Designing a minibinder against a gerbil urinary protein

The target is a major urinary protein 20-like protein from Gerbillinae, possibly just one domain of it.

Target sequence: MKLLLLLLGLGLTLASVHGQPFDPKELEGEWYTIRLASSRREKVEEEGSMRVFMEHMKAFKNKSIGFEFHTIVNEECVKHYVVADETTEPGKYSVEYDGHNKFTLFEADPDVYAIFELTNFKDGKSFKLVVLYAREPDVSQEIKNKFEDLREKHGISKANMVDLTKADACRRT

The site spans strand residues K58, F60, S64, G66, F67, E68, E76, C77, K79, Y81, V82 and V83, with K61 and N62 in a loop. Our binder has 77 residues and meets it through the second of two helices.

Starting binder: VISRELIRLIERAIKIARKIREAAEELEEFRRRRAGGGKPTEEEEEEEESIIEKIAKLLWMLNGPLRDIAREMAARQ

The predicted pose of the binder on its target:
């Protein structure tokens, strides 16, 4: 029984993960932001704080995750380095960035893509964000459909979705 | 003349640096408590590693303000 449970746990880390606890080491390395969708459109519009161009994820020994990304502020590229800590609920993380955020990994194939769902809390208000990251600058339509299904599940309008695959002006410096 | 934005960046960097100093003082106190003791236990090694990891996370976060300060200073040449 105990050995079988260990093998099943290892097997789960080899496939796509749906809201399960995960090993942050699997996410380490370079990432690109493919799509974003927010229940508050202004957060992902031009110069919005959640219009995040992911660059790198770092795994710490205590399962915390470091994120390196940039945003555009006053037409300039601004780098951010933040750390997300796992909460008391395995697989649920918190991070301070433009308020308090709680997020989970909804689904991933760690060598290809990762889909996160996040709730931001600030000034007594909240909003939802769904984000698709990938190891390459773009992904297949099948993976994009998975993102769209999650966007619809959260009731986020298609008008509140942004595609960042060709929007990263900071790499042209 | 130093801009308000540059001042805010410096203040943010100082806040993080103070947390690093506090963690370093915690590490020094831990090592001082061991100075007259024998071999460290596994629990003591884990405590030391936890403090070092806290410093590593704070250094990760310090990268942002430092890059922005350097960029602002270069633009003032």
């Amino acid at each position: 029984m105990k050995l079988l449970l260990l093998l099943l746990g290892l097997g789960l880390t080899l496939a796509s993960v749906h809201g399960q606890p995960f090993d942050p080491k699997e996410l380490e390395g370079e990432w690109y932001t493919i799509r974003l969708a927010s229940s508050r459109r202004e957060k992902v519009e031009e110069e919005g704080s959640m219009r995040v161009f992911m660059e790198h994820m770092k795994a710490f020994k205590n399962k915390s995750i470091g994120f390196e990304f940039h945003t555009i502020v006053n037409e300039e590229c601004v780098k951010h380095y933040v750390v997300a800590d796992e909460t008391t609920e395995p697989g649920k993380y918190s991070v301070e960035y433009d308020g308090h955020n709680k997020f989970t990994l909804f689904e991933a194939d760690p060598d290809v893509y990762a889909i996160f769902e996040l709730t931001n809390f600030k000034d007594g208000k909240s909003f939802k964000l769904v984000v698709l990251y990938a190891r390459e600058p773009d992904v297949s339509q099948e993976i994009k459909n998975k993102f769209e299904d999650l966007r619809e599940k959260h009731g986020i309008s298609k008008a509140n979705m942004v595609d960042l695959t060709k929007a990263d002006a900071c790499r042209r410096t | 003349v130093i801009s308000r934005e540059l001042i805010r960046l410096i203040e943010r960097a100082i806040k993080i640096a103070r947390k690093i100093r506090e963690a370093a003082e915690e590490l020094e106190e831990f090592r001082r408590r061991r100075a007259g003791g024998g071999k460290p236990t596994e629990e003591e090694e884990e405590e030391e590693e936890s403090i070092i990891e806290k410093i590593a996370k704070l250094l990760w976060m310090l990268n942002g303000p430092l890059r922005d300060i350097a960029r602002e200073m270069a633009a003032r040449q």

All structures and binding outcomes here are computed, and none has been measured. Each mutant is made from, and compared with, the best design so far, the incumbent. Replacements are always in the binder.

1. Do E49D, K57R and M61Q, all in helix 2, enhance predicted binding, impair it or leave it alone? They are predicted to impair it. Binder K57 had bonded to target S64 and D85, M61 had rested on target V83, and E49 had grazed target K61. The mutant cannot be placed reliably, so we cannot tell which contact fails.

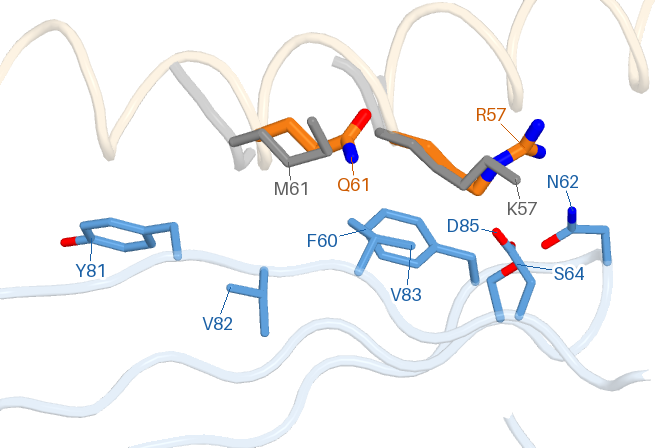
K57R and M61Q near target F60, S64, V83 and D85, with old side chains gray, new ones orange and target residues blue. Only one of the repeated predictions is pictured each time, with dashes for its possible hydrogen bonds; only those that persist from model to model count as bonds in the text.

2. Would you expect E53D to destabilise the complex? No, predicted stability stays about the same. The glutamate hydrogen-bonds to the backbone of target K61, while the shorter aspartate only brushes target K61 and N62. That bond seems dispensable.

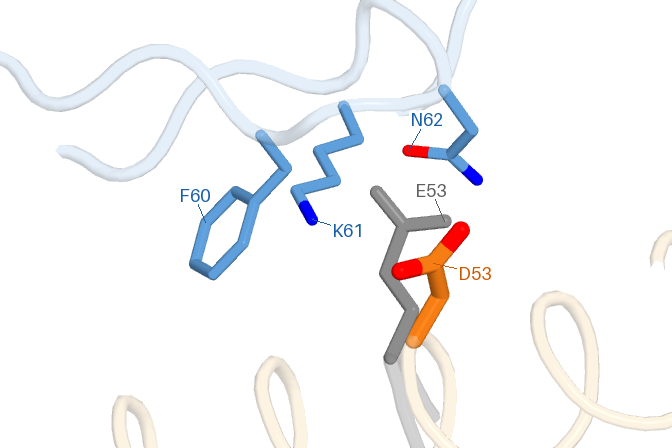
E53D beside target F60, K61 and N62.

3. Is E49D alone expected to bind less well than the incumbent? No, comparable binding is predicted. A glancing contact with target K61 becomes a salt bridge, perhaps too exposed to be worth much. Suspicion for the first mutant therefore shifts toward K57R or M61Q.

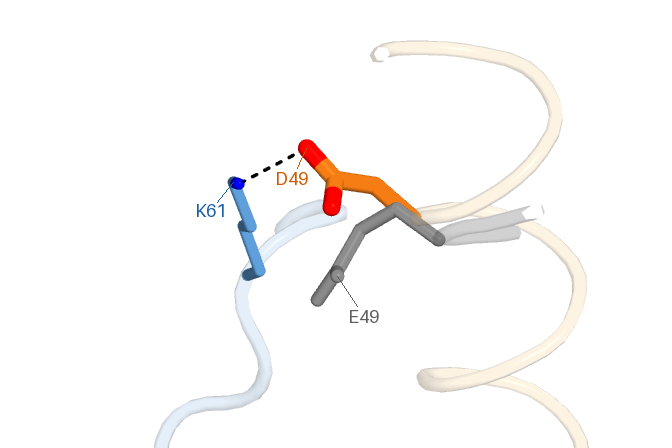
E49D beside target K61.

4. How would you classify E5K with M61K? The pair is predicted to enhance binding and becomes the incumbent. In helix 1, previously idle position 5 forms a salt bridge with target E76, where glutamate would be repelled. Binder K61 lies against target V83 as methionine did. The new charge pair is a plausible cause, though neither replacement is tested alone.

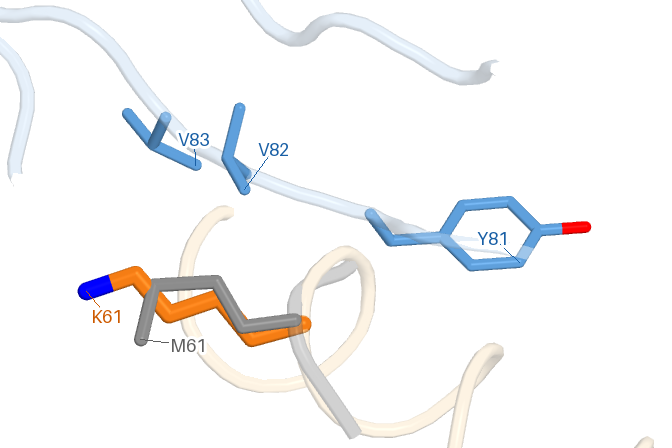
M61K beside target Y81, V82 and V83.

5. Does P65T, in helix 2, destabilise the complex? No, it is predicted to stabilise it greatly, and we carry it forward. Proline makes no lasting contact and threonine only skims target Y81, but contacts change elsewhere. Binder K5 settles against target E76 and bonds to the C77 backbone, and binder R8 pairs with E76. Binder A56 eases off target F60, and W60 gives up target E68 and V82. Removing a proline probably relaxes the helix, letting both helices engage.

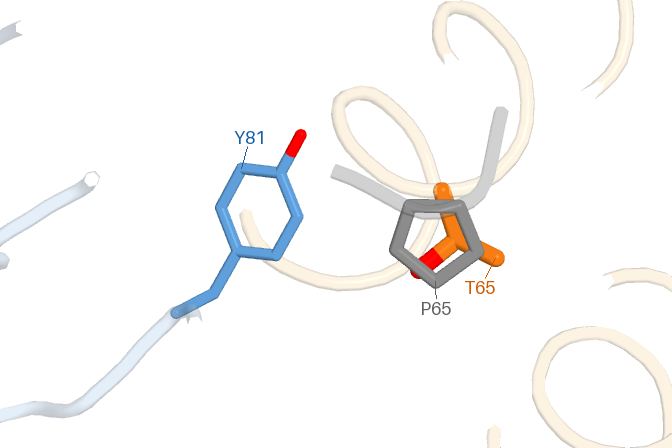
P65T near target Y81, with the old binder laid onto the new pose.

6. Is R67Y expected to bind less well than the incumbent? Yes, it is predicted to bind far more weakly, so the incumbent stays. This helix 2 arginine forms a salt bridge with target E68, whereas tyrosine leans on target K79 and Y81. Binder W60 regains its earlier contacts, but K5 and R8 lose their recent gains around target E76. The charge pair may hold the binder where helix 1 can reach.

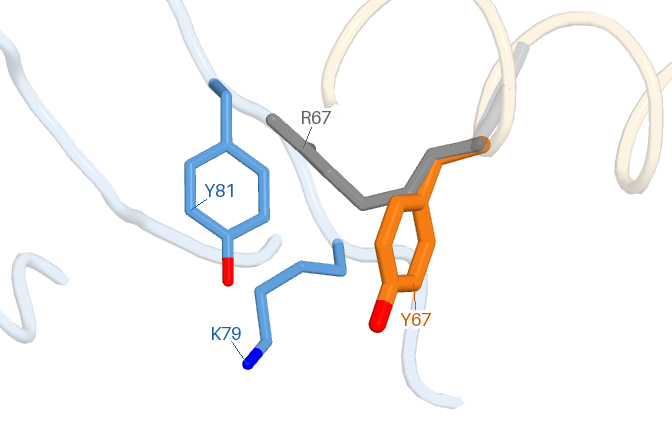
R67Y near target K79 and Y81, with the old binder laid onto the new pose.

7. What is the effect of R4P, I16L and K57Q together? Predicted binding improves, giving a new incumbent. Positions 4 and 16, in helix 1, stay clear of the target. Binder Q57 still covers target F60 and V83 but drops lysine's bonds to S64 and D85. The contacts do not explain the gain, and no single replacement can claim it.

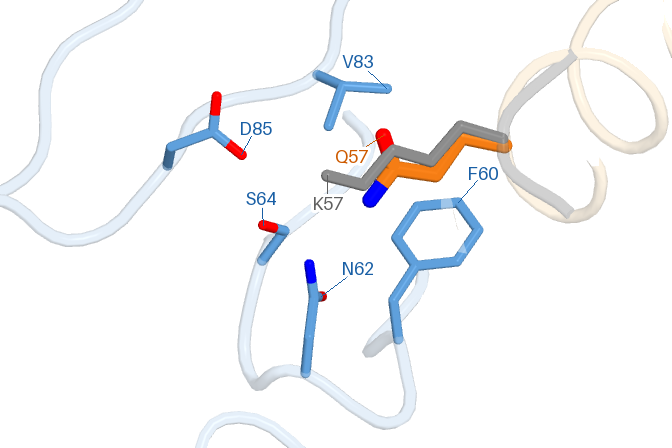
K57Q among target F60, S64, V83 and D85.

8. Would K5Y, R12H and E53I loosen the complex? No, its predicted stability is about the same. Binder Y5 trades target E76 and C77 for V78 and a bond to the K79 backbone, which binder position 12 no longer reaches. Binder I53 touches target K61 as well as N62. Binder R8 loses its salt bridge while Q57 bonds to target S64, so gains and losses may cancel.

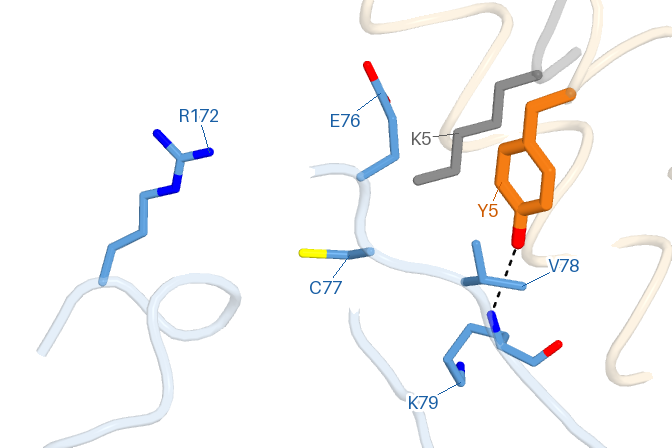
K5Y near target E76, C77, V78 and K79.

9. Would you expect the mutant with E26R, G36R and E53N to bind less well? No, we expect similar binding. Positions 26, in helix 1, and 36, in the loop, remain away from the target. Binder N53 rests on target N62 as glutamate did, suggesting that charge matters little there.

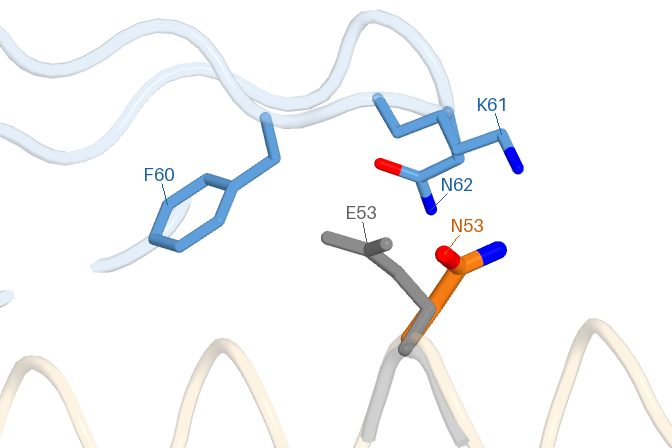
E53N beside target F60, K61 and N62.

10. Are E53L, A56L and K61E, in helix 2, helpful, harmful or neutral? Together they are predicted to be very harmful. Yet positions 53, 56 and 61 keep their respective target neighbours, N62, F60 and Y81, so the contacts offer no explanation. Since position 53 has tolerated isoleucine, added bulk at 56 or reversed charge at 61 is more suspect.

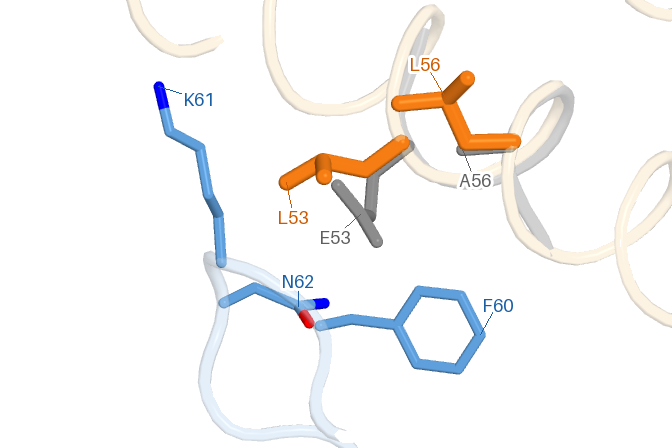
E53L and A56L near target F60, K61 and N62.

11. Do you expect R12P, Q57W and G64W to destabilise the complex? Yes, the predicted loss is severe, and the modelled pose changes. Binder W57 spreads from target F60 and V83 onto K58, G66 and Y81. Binder position 12 loses its bond to the target K79 backbone, and position 64 its backbone bond to target Y81. Proline may disrupt helix 1, and tryptophan may not fit where glycine sat.

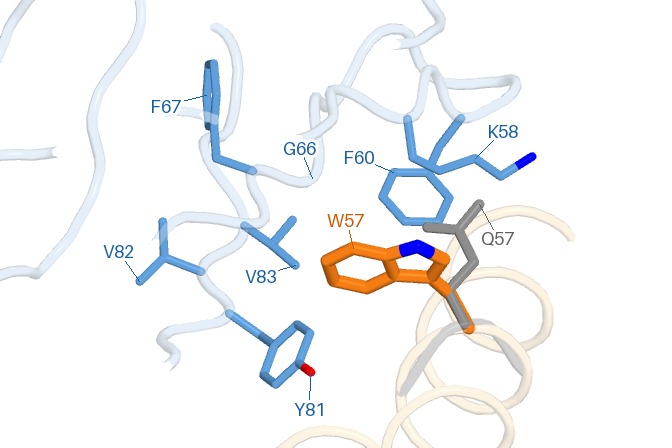
Q57W near target K58, F60, G66, Y81 and V83, with the old binder laid onto the new pose.

12. Would E49A, E53N and Q57E weaken predicted binding? No, comparable binding is expected. Position 49 remains out of contact, and 53 stays on target N62. Binder E57 still covers target F60 and V83 despite approaching negatively charged D85, so that packing seems to matter more than charge.

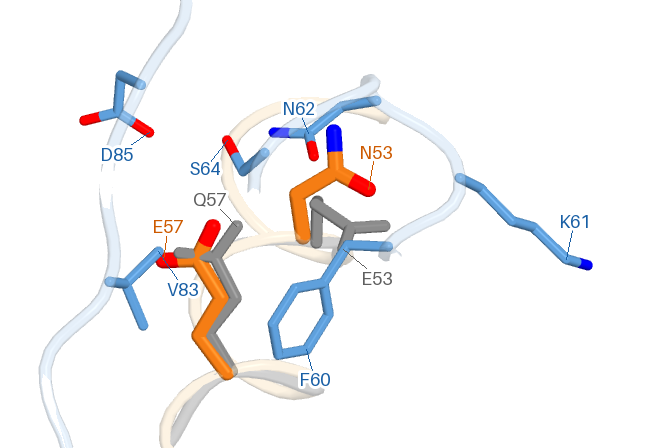
Q57E and E53N near target F60, N62, V83 and D85.

13. How should we classify Q57W, W60K and R71Y? As strongly detrimental in the prediction, with an altered pose. Binder W60 had lain across target K58, F60, G66, F67, Y81 and V83, and lysine holds none of them. Binder W57 takes over much of that patch, apparently without compensating, while position 71 leaves target K79. Losing the central ring is a likely cause, though not isolated.

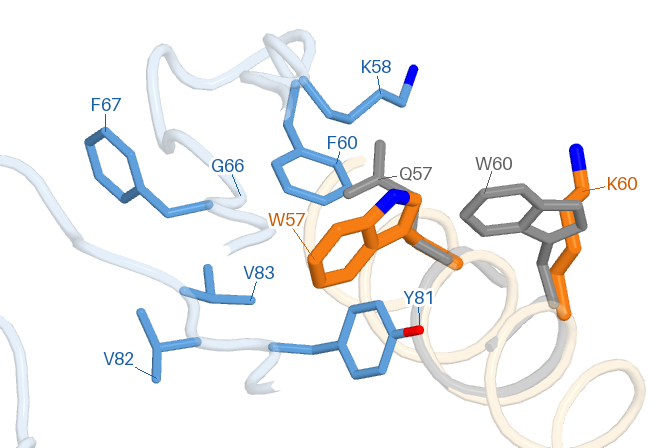
Q57W and W60K near target K58, F60, G66, Y81 and V83, with the old binder laid onto the new pose.

14. Does R71E, late in helix 2, destabilise the complex? No, predicted stability holds. Arginine sits near the similarly charged target K79, and glutamate finds no partner. Binder R67 now approaches K79, perhaps exchanging one repulsion for another.

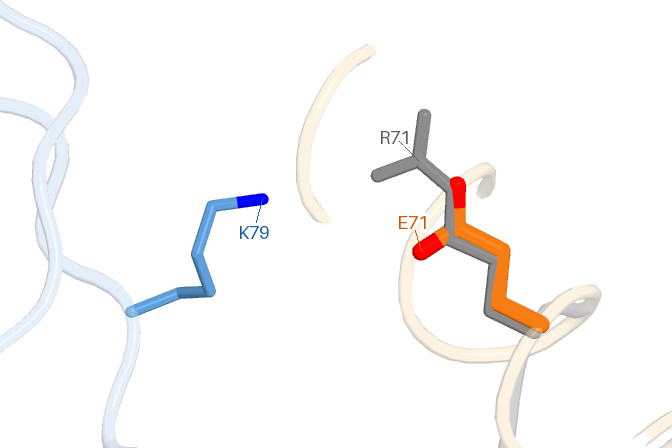
R71E near target K79.

15. Should we expect poorer binding from E53D, K61N and D68N? Yes, it is predicted to be much poorer. Binder D68 had a salt bridge with target K79 and a hydrogen bond to Y81, and asparagine keeps neither. Binder position 61 slips from target Y81 to V83, and D53 bonds to the target K61 backbone. Helix 1 also loses contacts with target E76 and C77. E53D was neutral earlier, which points toward the other two.

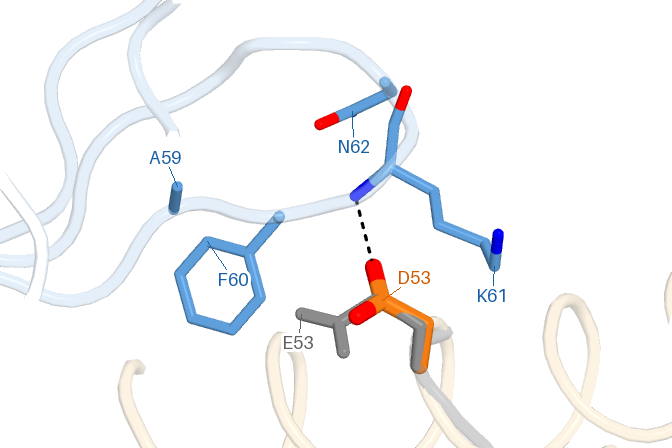
E53D near target F60, K61 and N62, with the old binder laid onto the new pose.

16. What do E49Q, K61Y and D68M do to predicted affinity? They are expected to reduce it sharply, and no dependable pose emerges. Position 49 had no steady partner, but binder K61 and D68 both met target Y81. Methionine cannot pair with target K79, a plausible cost that we cannot separate from that of K61Y.

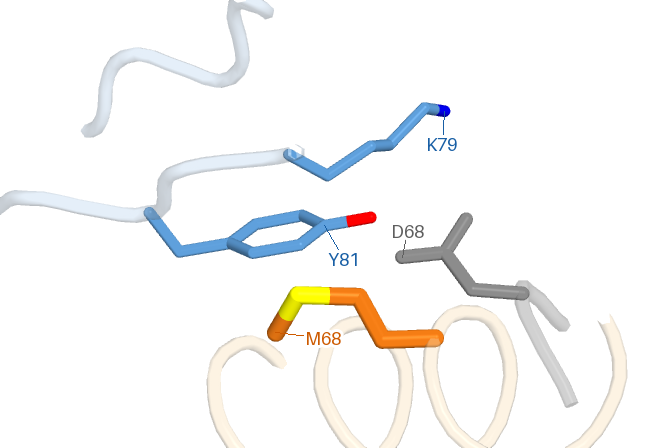
D68M near target K79 and Y81.

17. Would E53N alone destabilise the complex? No, predicted stability is about the same, and the incumbent stays. Asparagine keeps the contact with target N62, and binder Q57 gains a hydrogen bond to target S64 without evident benefit.

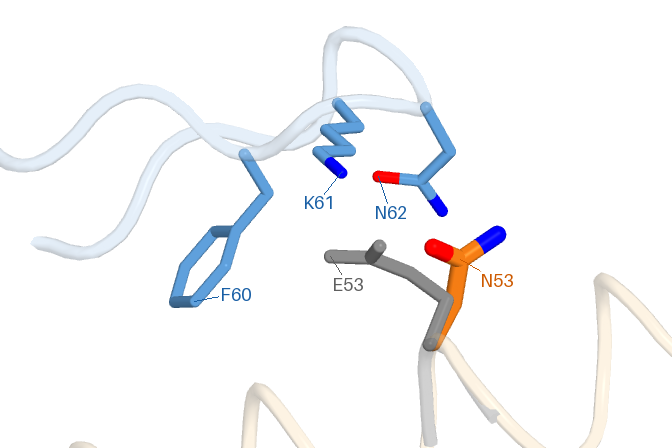
E53N beside target F60, K61 and N62.

The best design is the seventh mutant, carrying R4P, E5K, I16L, K57Q, M61K and P65T. It has a confidently modelled interface and is predicted to bind far better than the start.

Final binder: VISPKLIRLIERAIKLARKIREAAEELEEFRRRRAGGGKPTEEEEEEEESIIEKIAQLLWKLNGTLRDIAREMAARQ

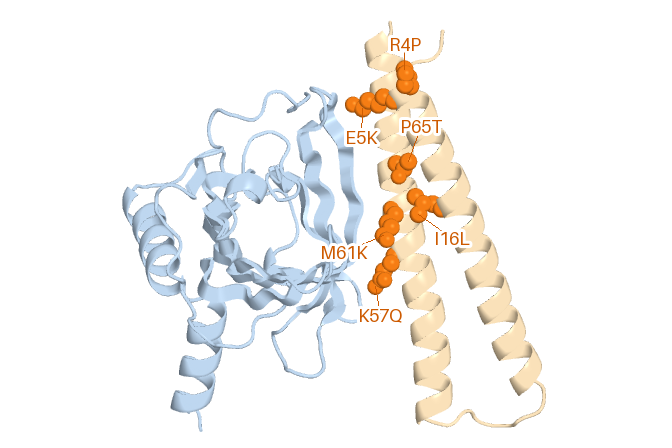
The final complex, target pale blue and binder pale orange, with side chains that differ from the start as orange spheres.

So what does this target want? The predictions favor tryptophan at binder position 60, across the patch around target F60, G66 and Y81, with glutamine or glutamate at 57 covering target F60 and V83. They favor binder R67 and D68, paired with target E68 and K79, and binder K61 and G64 against target Y81. In helix 1, K5, R8 and R12 reach the target strand from E76 to K79, although a mutant with tyrosine at 5 and histidine at 12 fares comparably. Binder positions 49, 53 and 71 appear tolerant.

Above all, the predictions favor threonine over proline at binder position 65, and they disfavor tyrosine at 67. On the weaker evidence of combined replacements, they also discourage proline at 12, tryptophan at 57 or 64, and giving up W60, K61 or D68.